# Substitutions in a minibinder against Brevibacillus adaptor protein MecA

Target sequence: MKMEISDNRIISIFVPESELTERGYDQNNHEATLSIINHLIDEALLFAESTQAFPAMDMPSRTEVAFVPSQGMYITITLLENQAEKTEGNKVVFPESAYSLLHFRDFEYLAFCASKMPERMRSSGKLYVYRDNYILKLQESDFPLAEDYQNAVSIVTEYATRQADTTAEVLDTYGKVLFEKDAFLEIARLFPC

Starting binder: GRAVEVDISLAGYNRRGQLLRRLQVTRREVFDDGSEIWPINIYVFADITDEEAERLVAEARRR

Predicted structure:
Amino acid sequence: MKMEISDNRIISIFVPESELTERGYDQNNHEATLSIINHLIDEALLFAESTQAFPAMDMPSRTEVAFVPSQGMYITITLLENQAEKTEGNKVVFPESAYSLLHFRDFEYLAFCASKMPERMRSSGKLYVYRDNYILKLQESDFPLAEDYQNAVSIVTEYATRQADTTAEVLDTYGKVLFEKDAFLEIARLFPC
Amino acid sequence: GRAVEVDISLAGYNRRGQLLRRLQVTRREVFDDGSEIWPINIYVFADITDEEAERLVAEARRR
């Protein structure tokens, strides 16, 4: 197992397949696999606390785990300072993850973009109509990996007219929502190219 | 959809003496080539009630 910390916020772990086997990894046993992942996350957070002198165990985080056959398991833990706060009236909300807003004047470009989206990135996207534009919101939390989010934004940017000059709050208040979630999947299903 | 596992547990106390709860949201996706992806989000909340915790779990299952 190799473990690294970068930018004091990103913990990268690689576990070779042989070591996973020694730890009891079984692709057909979700509970065993999840137990291994949780132990590795805890080890990483303790390592971060011991080397970086900050309370990593008390911090929210986003973890991406990718098992690659014949290689092993890649784990990336990103420590976040953003967290939900308790407010008056007992309202508690999740922190917003990063997002991008991308404009399309022509629905055909959006439909074509959806047809080019790789399968693992299609369970993402919220589609609005606002001020005669189709506006696609891509939220980082909608993607299995942060790299998938970045790649999806890159793909969409090639077909979009520009980055949005509005906010998600404005769109949620004044926009019309066409697809609340999974916009690429729904568009590809309904409007095949 | 993706199957989602949601767990909420006590995480200890922060420097202000507030009781922390850790909410873990775990997803899994397996692809045709045998690769797997597990996105795991961990949220930390201070001094939330059991009712608030139940609402957070329900909201997490919808995300």

All structures and outcomes below come from computational prediction and assessment of the interface, not from measurement.

## p.Ile42Arg

Against the starting design, our first template, this mutant is predicted to bind far more weakly. Ile42, on the binder's third strand, forms a backbone hydrogen bond with target Ser61. The mutant yields no reliable model of the complex, so contacts cannot explain why arginine fails in this template, which stays unchanged.

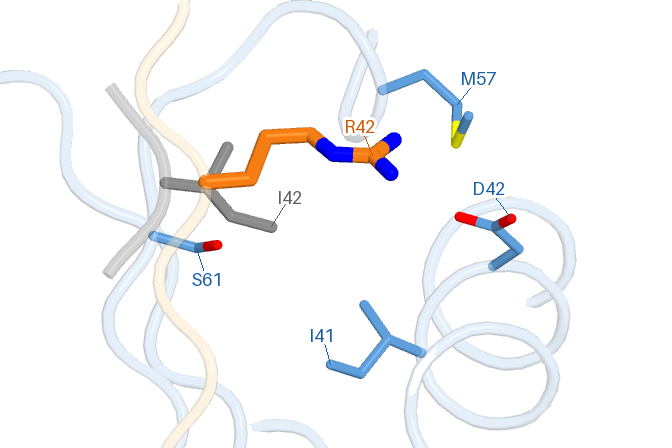
p.Ile42Arg overlaid on the template's pose, with the old side chain gray, the new one orange, and target Ile41, Asp42, Met57 and Ser61 blue. These views use one predicted model apiece and draw its polar contacts as dashes; the text goes by what most predictions agree on, which may be fewer bonds.

## p.Ser35Thr and p.Ile40Val

The prediction is that this pair greatly weakens binding. In the binder's third strand, Ser35 only grazes target Phe67 and Pro69, while Ile40 packs against target Ile41 and pairs its backbone with Thr63. Valine would offer less nonpolar surface, but with two changes and no trustworthy pose, neither can be blamed yet.

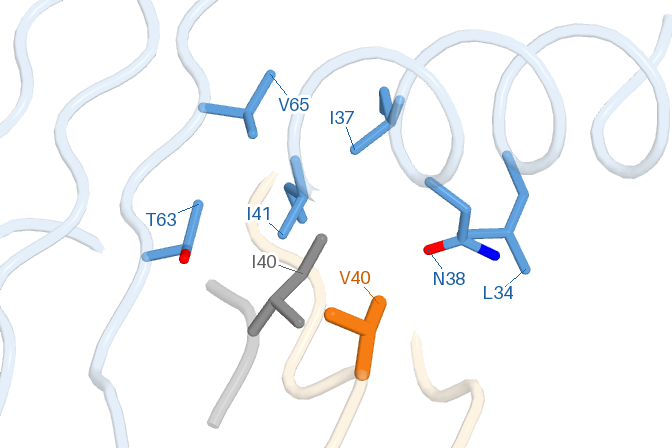
p.Ile40Val overlaid on the template's pose, near target Ile37, Ile41, Thr63 and Val65.

## p.Ser35Thr

Carrying this substitution alone, the binder is expected to bind far worse than the template. Again no dependable pose emerges. One added methyl group at a marginal contact is enough, perhaps because a branched side chain disturbs the start of the binder's third strand. The previous mutant therefore says little about Val40.

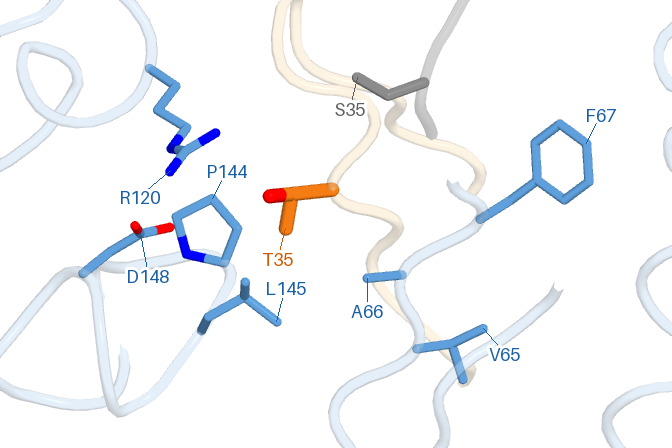
p.Ser35Thr overlaid on the template's pose, near target Val65, Ala66, Phe67 and Leu145.

## p.Pro39Arg

Compared with the template, this mutant is computed to be far better. Pro39, midway along the binder's third strand, rests against target Pro144. Arginine instead forms a salt bridge with target Glu64 and hydrogen bonds to the backbone of Glu140 and Phe143. Binder Arg2 also reaches the backbone of target Asp142, while binder Val44 loses its packing on target Asp58 and Met59.

The long cation plausibly suits these acidic and carbonyl groups, and replacing proline restores a backbone NH that can help a strand pair. This mutant becomes the template.

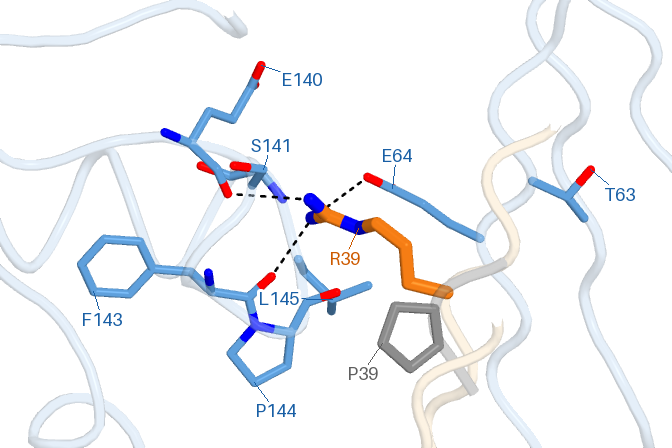
p.Pro39Arg among target Glu64, Glu140, Phe143 and Pro144.

## p.Glu52Val

With p.Glu52Val, the modelled complex seems about as tightly bound as before. This residue of the binder's helix trades contact with target Val92 for contact with Thr87. Binder Arg55 replaces binder Phe45 against Val92, and binder Arg27 gains a salt bridge with target Asp142. The exchanges appear to balance, and the template keeps Glu52.

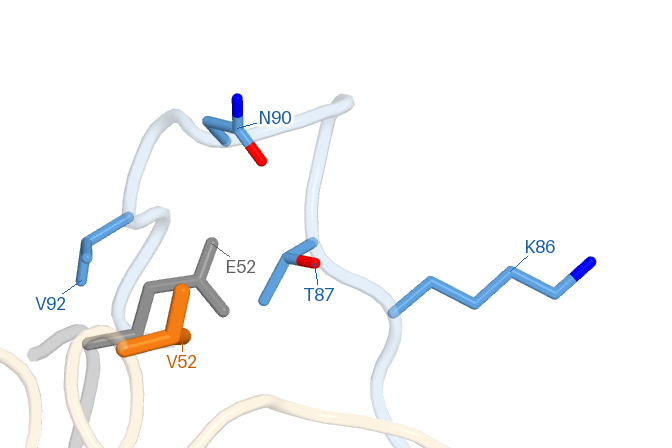
p.Glu52Val near target Lys86, Thr87, Asn90 and Val92.

## p.Gly34Val

The valine mutant is predicted to be a much weaker binder than the template. Gly34 opens the binder's third strand, and its backbone hydrogen-bonds to target Gln27. No reliable pose is found with valine. Glycine can adopt backbone angles that other residues resist, and this position may need them, so it stays.

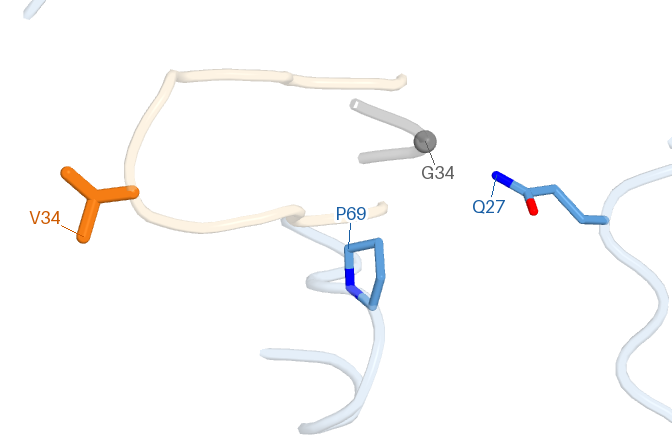
p.Gly34Val overlaid on the template's pose, beside target Gln27 and Pro69.

## p.Ala3Arg

This substitution is predicted to strengthen binding. Neither alanine nor arginine at this site on the binder's first strand makes a steady target contact. The model even loses the bond from binder Arg2 to target Asp142 and the salt bridge from binder Arg39 to target Glu64. The contacts do not explain the gain, though extra positive charge might suit an acidic target. Arg3 joins Arg39 in the template.

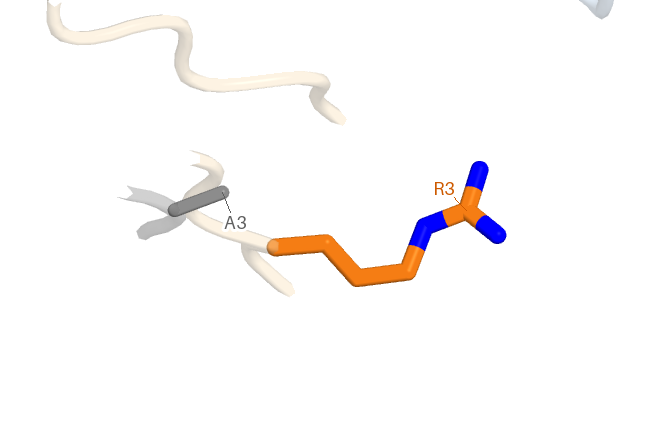
p.Ala3Arg with the old binder overlaid on the new pose and no target residue close enough to draw.

## p.Gly34Asn

With asparagine here, the binder is expected to bind far worse than the template. As with valine, no dependable pose remains to show the backbone bond to target Gln27. Asparagine often stands in for glycine in turns, so its failure suggests that the site may simply lack room for a side chain.

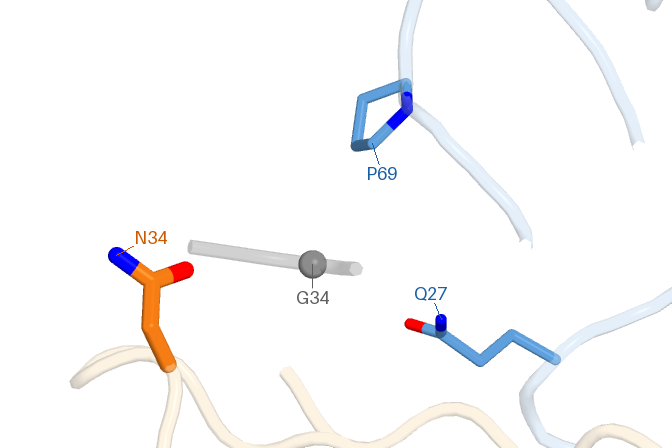
p.Gly34Asn overlaid on the template's pose, beside target Gln27 and Pro69.

## p.Arg2Glu and p.Ile40Gln

Set against the template, this double mutant is computed to be far worse. Binder Arg2 only brushes target Ser123, whereas binder Ile40 packs against target Ile41 and Thr63. The pair reverses a charge and puts a polar amide into a largely nonpolar contact. Either could hurt, and no convincing pose emerges to separate them.

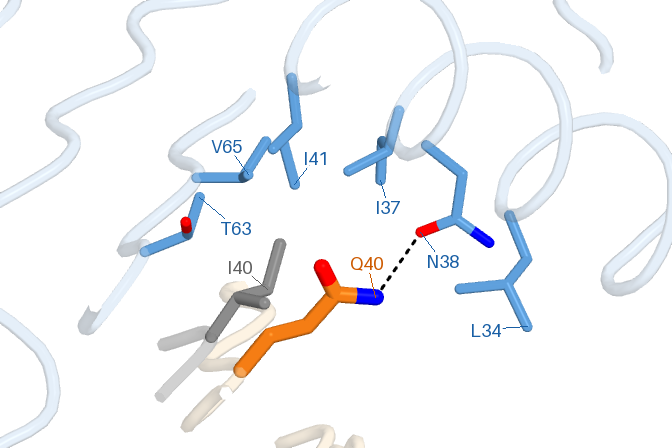
p.Ile40Gln near target Leu34, Ile37, Ile41 and Thr63.

## p.Leu56Phe and p.Glu59Arg

With these two helix substitutions, the predicted complex seems much more loosely bound. Binder Leu56 touches target Val92 and Phe94, but phenylalanine keeps only Phe94. Binder position 59 contacts Phe94 before and after. Elsewhere, binder Leu23 loses Phe94, and binder Asp32 comes close to the like-charged target Glu119. The larger side chains may unsettle the nonpolar packing, although their separate effects are unknown. Neither is kept.

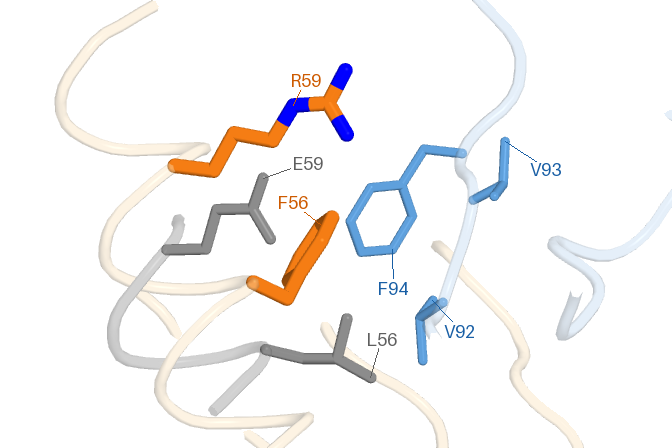
p.Leu56Phe and p.Glu59Arg beside target Val92, Val93 and Phe94.

## p.Ile40Ser

Relative to the template, this mutant is predicted to be a far weaker binder. Serine loses the packing against target Ile41 and Thr63, and its backbone pairs with Val65 instead of Thr63, suggesting that the strand has slipped. Binder Arg28 and Gly34 lose their bonds to target Gln27, and binder Glu5 loses its bond to target His30. A few gains, including the salt bridge from binder Arg39 to target Glu64, do not compensate. Isoleucine's nonpolar bulk probably holds the strand in register, and it stays.

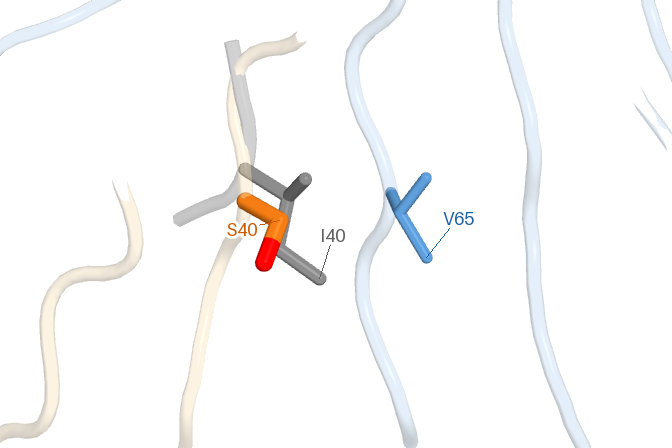
p.Ile40Ser near target Val65, with the old binder overlaid on the new pose.

## p.Glu5Asp and p.Ile42Arg

The prediction is that this pair strengthens binding. Asp5, on the binder's first strand, keeps the hydrogen bond to target His30 but no longer packs against it. Binder Arg42 keeps the backbone bond to target Ser61 and adds packing on Ile41, a hydrogen bond to Asn38 and a salt bridge with Asp42. Binder Arg3 now bonds to target His30. Binder Arg39 regains target Glu64 and leaves the like-charged Arg62, while losing its bond to Phe143.

Arginine's nonpolar stem and charged tip seem well matched to this face of a target helix, but the credit belongs to the pair. The same p.Ile42Arg failed in the starting design, so its effect appears to depend on the rest of the binder. Both substitutions enter the template.

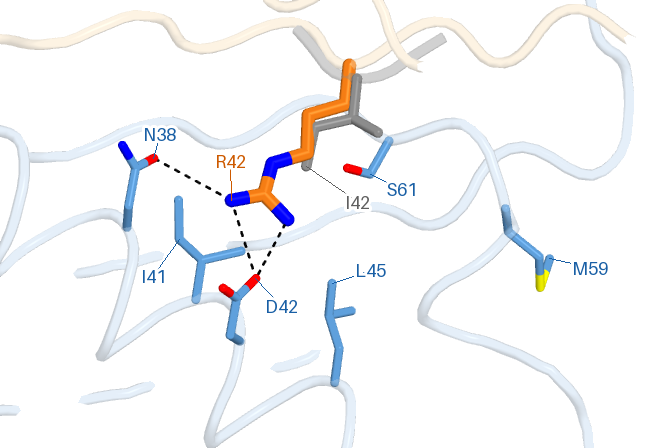
p.Ile42Arg among target Asn38, Ile41, Asp42 and Ser61.

## p.Arg2Tyr

Carrying p.Arg2Tyr, the binder is expected to bind much like the template. Binder Arg2 now has a salt bridge with target Asp182 and a hydrogen bond to the backbone of Ser123, whereas tyrosine only skims Ser123. Among other small shifts, binder Arg42 loses its bond to target Asn38. These polar contacts seem to add little, perhaps because water competes for them. The template keeps Arg2.

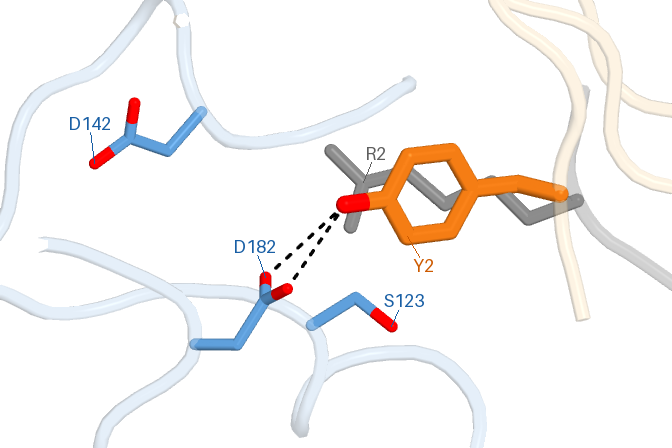
p.Arg2Tyr near target Ser123, Asp142 and Asp182.

## p.Asp5Glu and p.Arg42Thr

Measured by prediction against the template, this mutant is worse. Binder Glu5 recovers its packing on target His30, but binder Thr42 keeps only the backbone bond to target Ser61, losing Asn38, Ile41 and Asp42. Binder Arg3 loses its bond to target His30, and binder Ile40 its packing on target Ile41. Threonine is probably too short to replace arginine, although position 5 again changes alongside it. Asp5 and Arg42 remain.

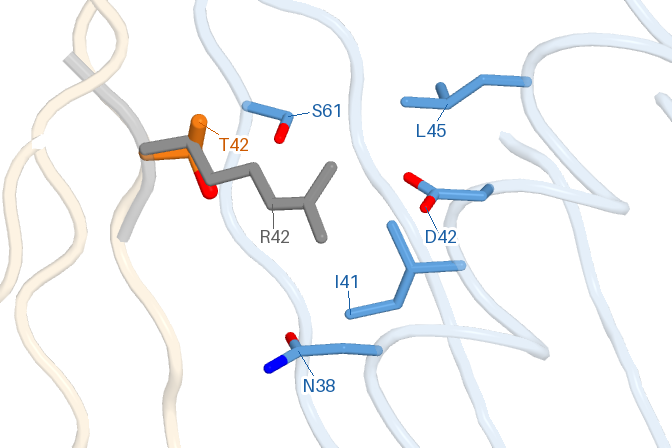
p.Arg42Thr near target Asn38, Ile41, Asp42 and Ser61.

## p.Ile37Asp

With p.Ile37Asp, the complex is predicted to be far more loosely bound, and no reliable pose is found. Ile37, on the binder's third strand, packs against target Leu145. Aspartate would put a charge against that nonpolar side chain and is also a poor strand former. Either could account for the loss, and Ile37 stays.

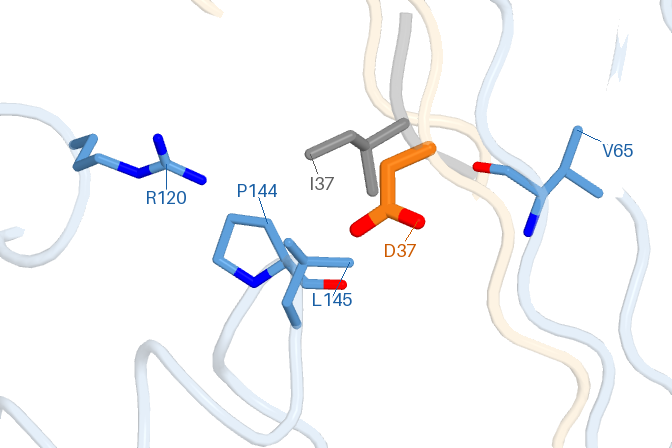
p.Ile37Asp overlaid on the template's pose, near target Val65, Arg120, Pro144 and Leu145.

## p.Arg63Gln

Versus the template, this mutant is probably an equally good binder in the prediction. The binder's last residue lies against target Phe94 as either arginine or glutamine, so its charge appears dispensable. The only other change brings binder Arg39 near target Arg62. The template is unchanged.

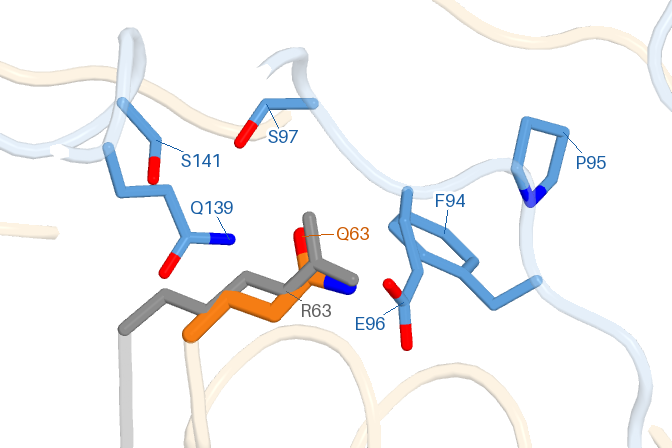
p.Arg63Gln near target Phe94, Pro95, Glu96 and Gln139.

## p.Glu59Val

This substitution is predicted to leave binding essentially unchanged. Valine on the binder's helix packs against target Phe94 just as glutamate does, and no other contact changes. Glutamate's methylene groups may already supply the nonpolar surface this contact needs. Glu59 is retained.

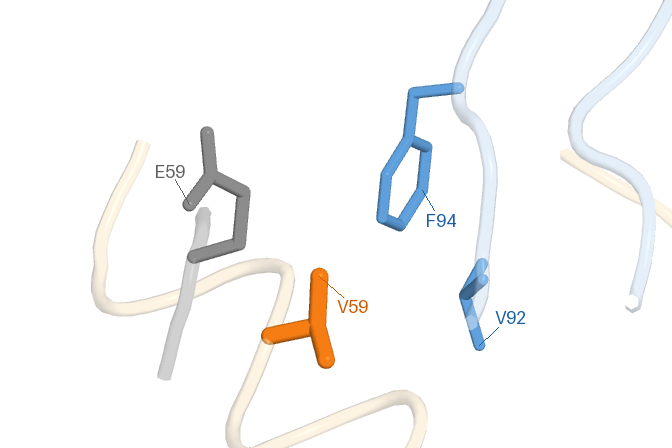
p.Glu59Val beside target Val92 and Phe94.

## p.Tyr43Leu

Carrying p.Tyr43Leu, the binder is expected to bind far worse than the template. Leucine on the third strand still touches target Phe94 and Pro95, as tyrosine does, but the whole pose shifts. Binder Arg3 and Asp5 lose target His30, while binder Ile8 moves against target His30 and Leu34, and binder Leu10 against Leu34. The flat aromatic ring probably sets the binder's orientation in a way that leucine cannot. Tyr43 stays.

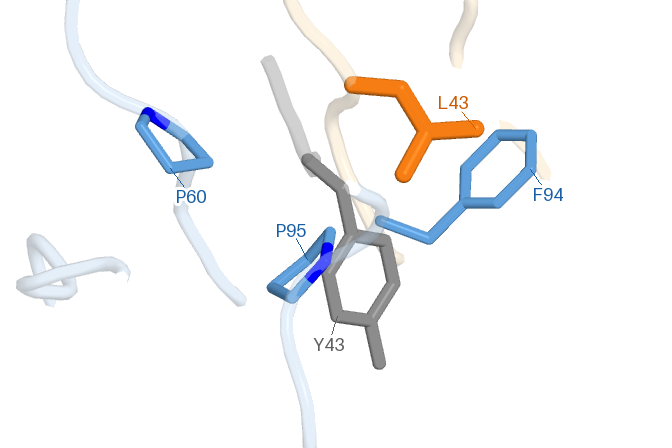
p.Tyr43Leu near target Pro60, Phe94 and Pro95.

## The resulting design

The best design carries p.Ala3Arg, p.Glu5Asp, p.Pro39Arg and p.Ile42Arg. Its modelled interface is confident, and it is predicted to bind far better than the starting design.

Final binder: GRRVDVDISLAGYNRRGQLLRRLQVTRREVFDDGSEIWRINRYVFADITDEEAERLVAEARRR

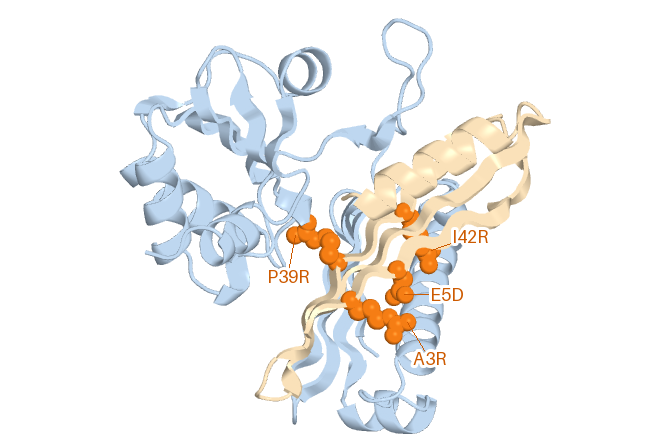
The final complex, with the target pale blue, the binder pale orange and the substituted side chains as orange spheres.

## What MecA wants from a binder

The predictions favor a binder strand paired along the target's edge, with binder Glu36, Trp38, Ile40 and Arg42 making backbone bonds to target Phe67, Val65, Thr63 and Ser61. They favor nonpolar bulk along it: binder Ile37 on target Leu145, binder Ile40 on target Ile41, and aromatic binder Tyr43 on target Phe94 and Pro95. Binder Trp38 packs broadly against the target helix around Leu34 and Ile37, though it is never varied.

Long cations are favored near the target's acidic groups, most clearly binder Arg39 by target Glu64. Binder Arg42 by target Asp42 is favored only in the later template, together with Asp5. In the final model, binder Arg3 and Asp5 both engage target His30.

The binder's helix covers target Val92 and Phe94. Binder positions 2, 52, 59 and 63 each accept a single replacement without predicted gain. The predictions argue against replacing binder Gly34, branching Ser35, placing polar or charged residues at 37 or 40, swapping the ring at 43 for leucine, and combining Phe56 with Arg59.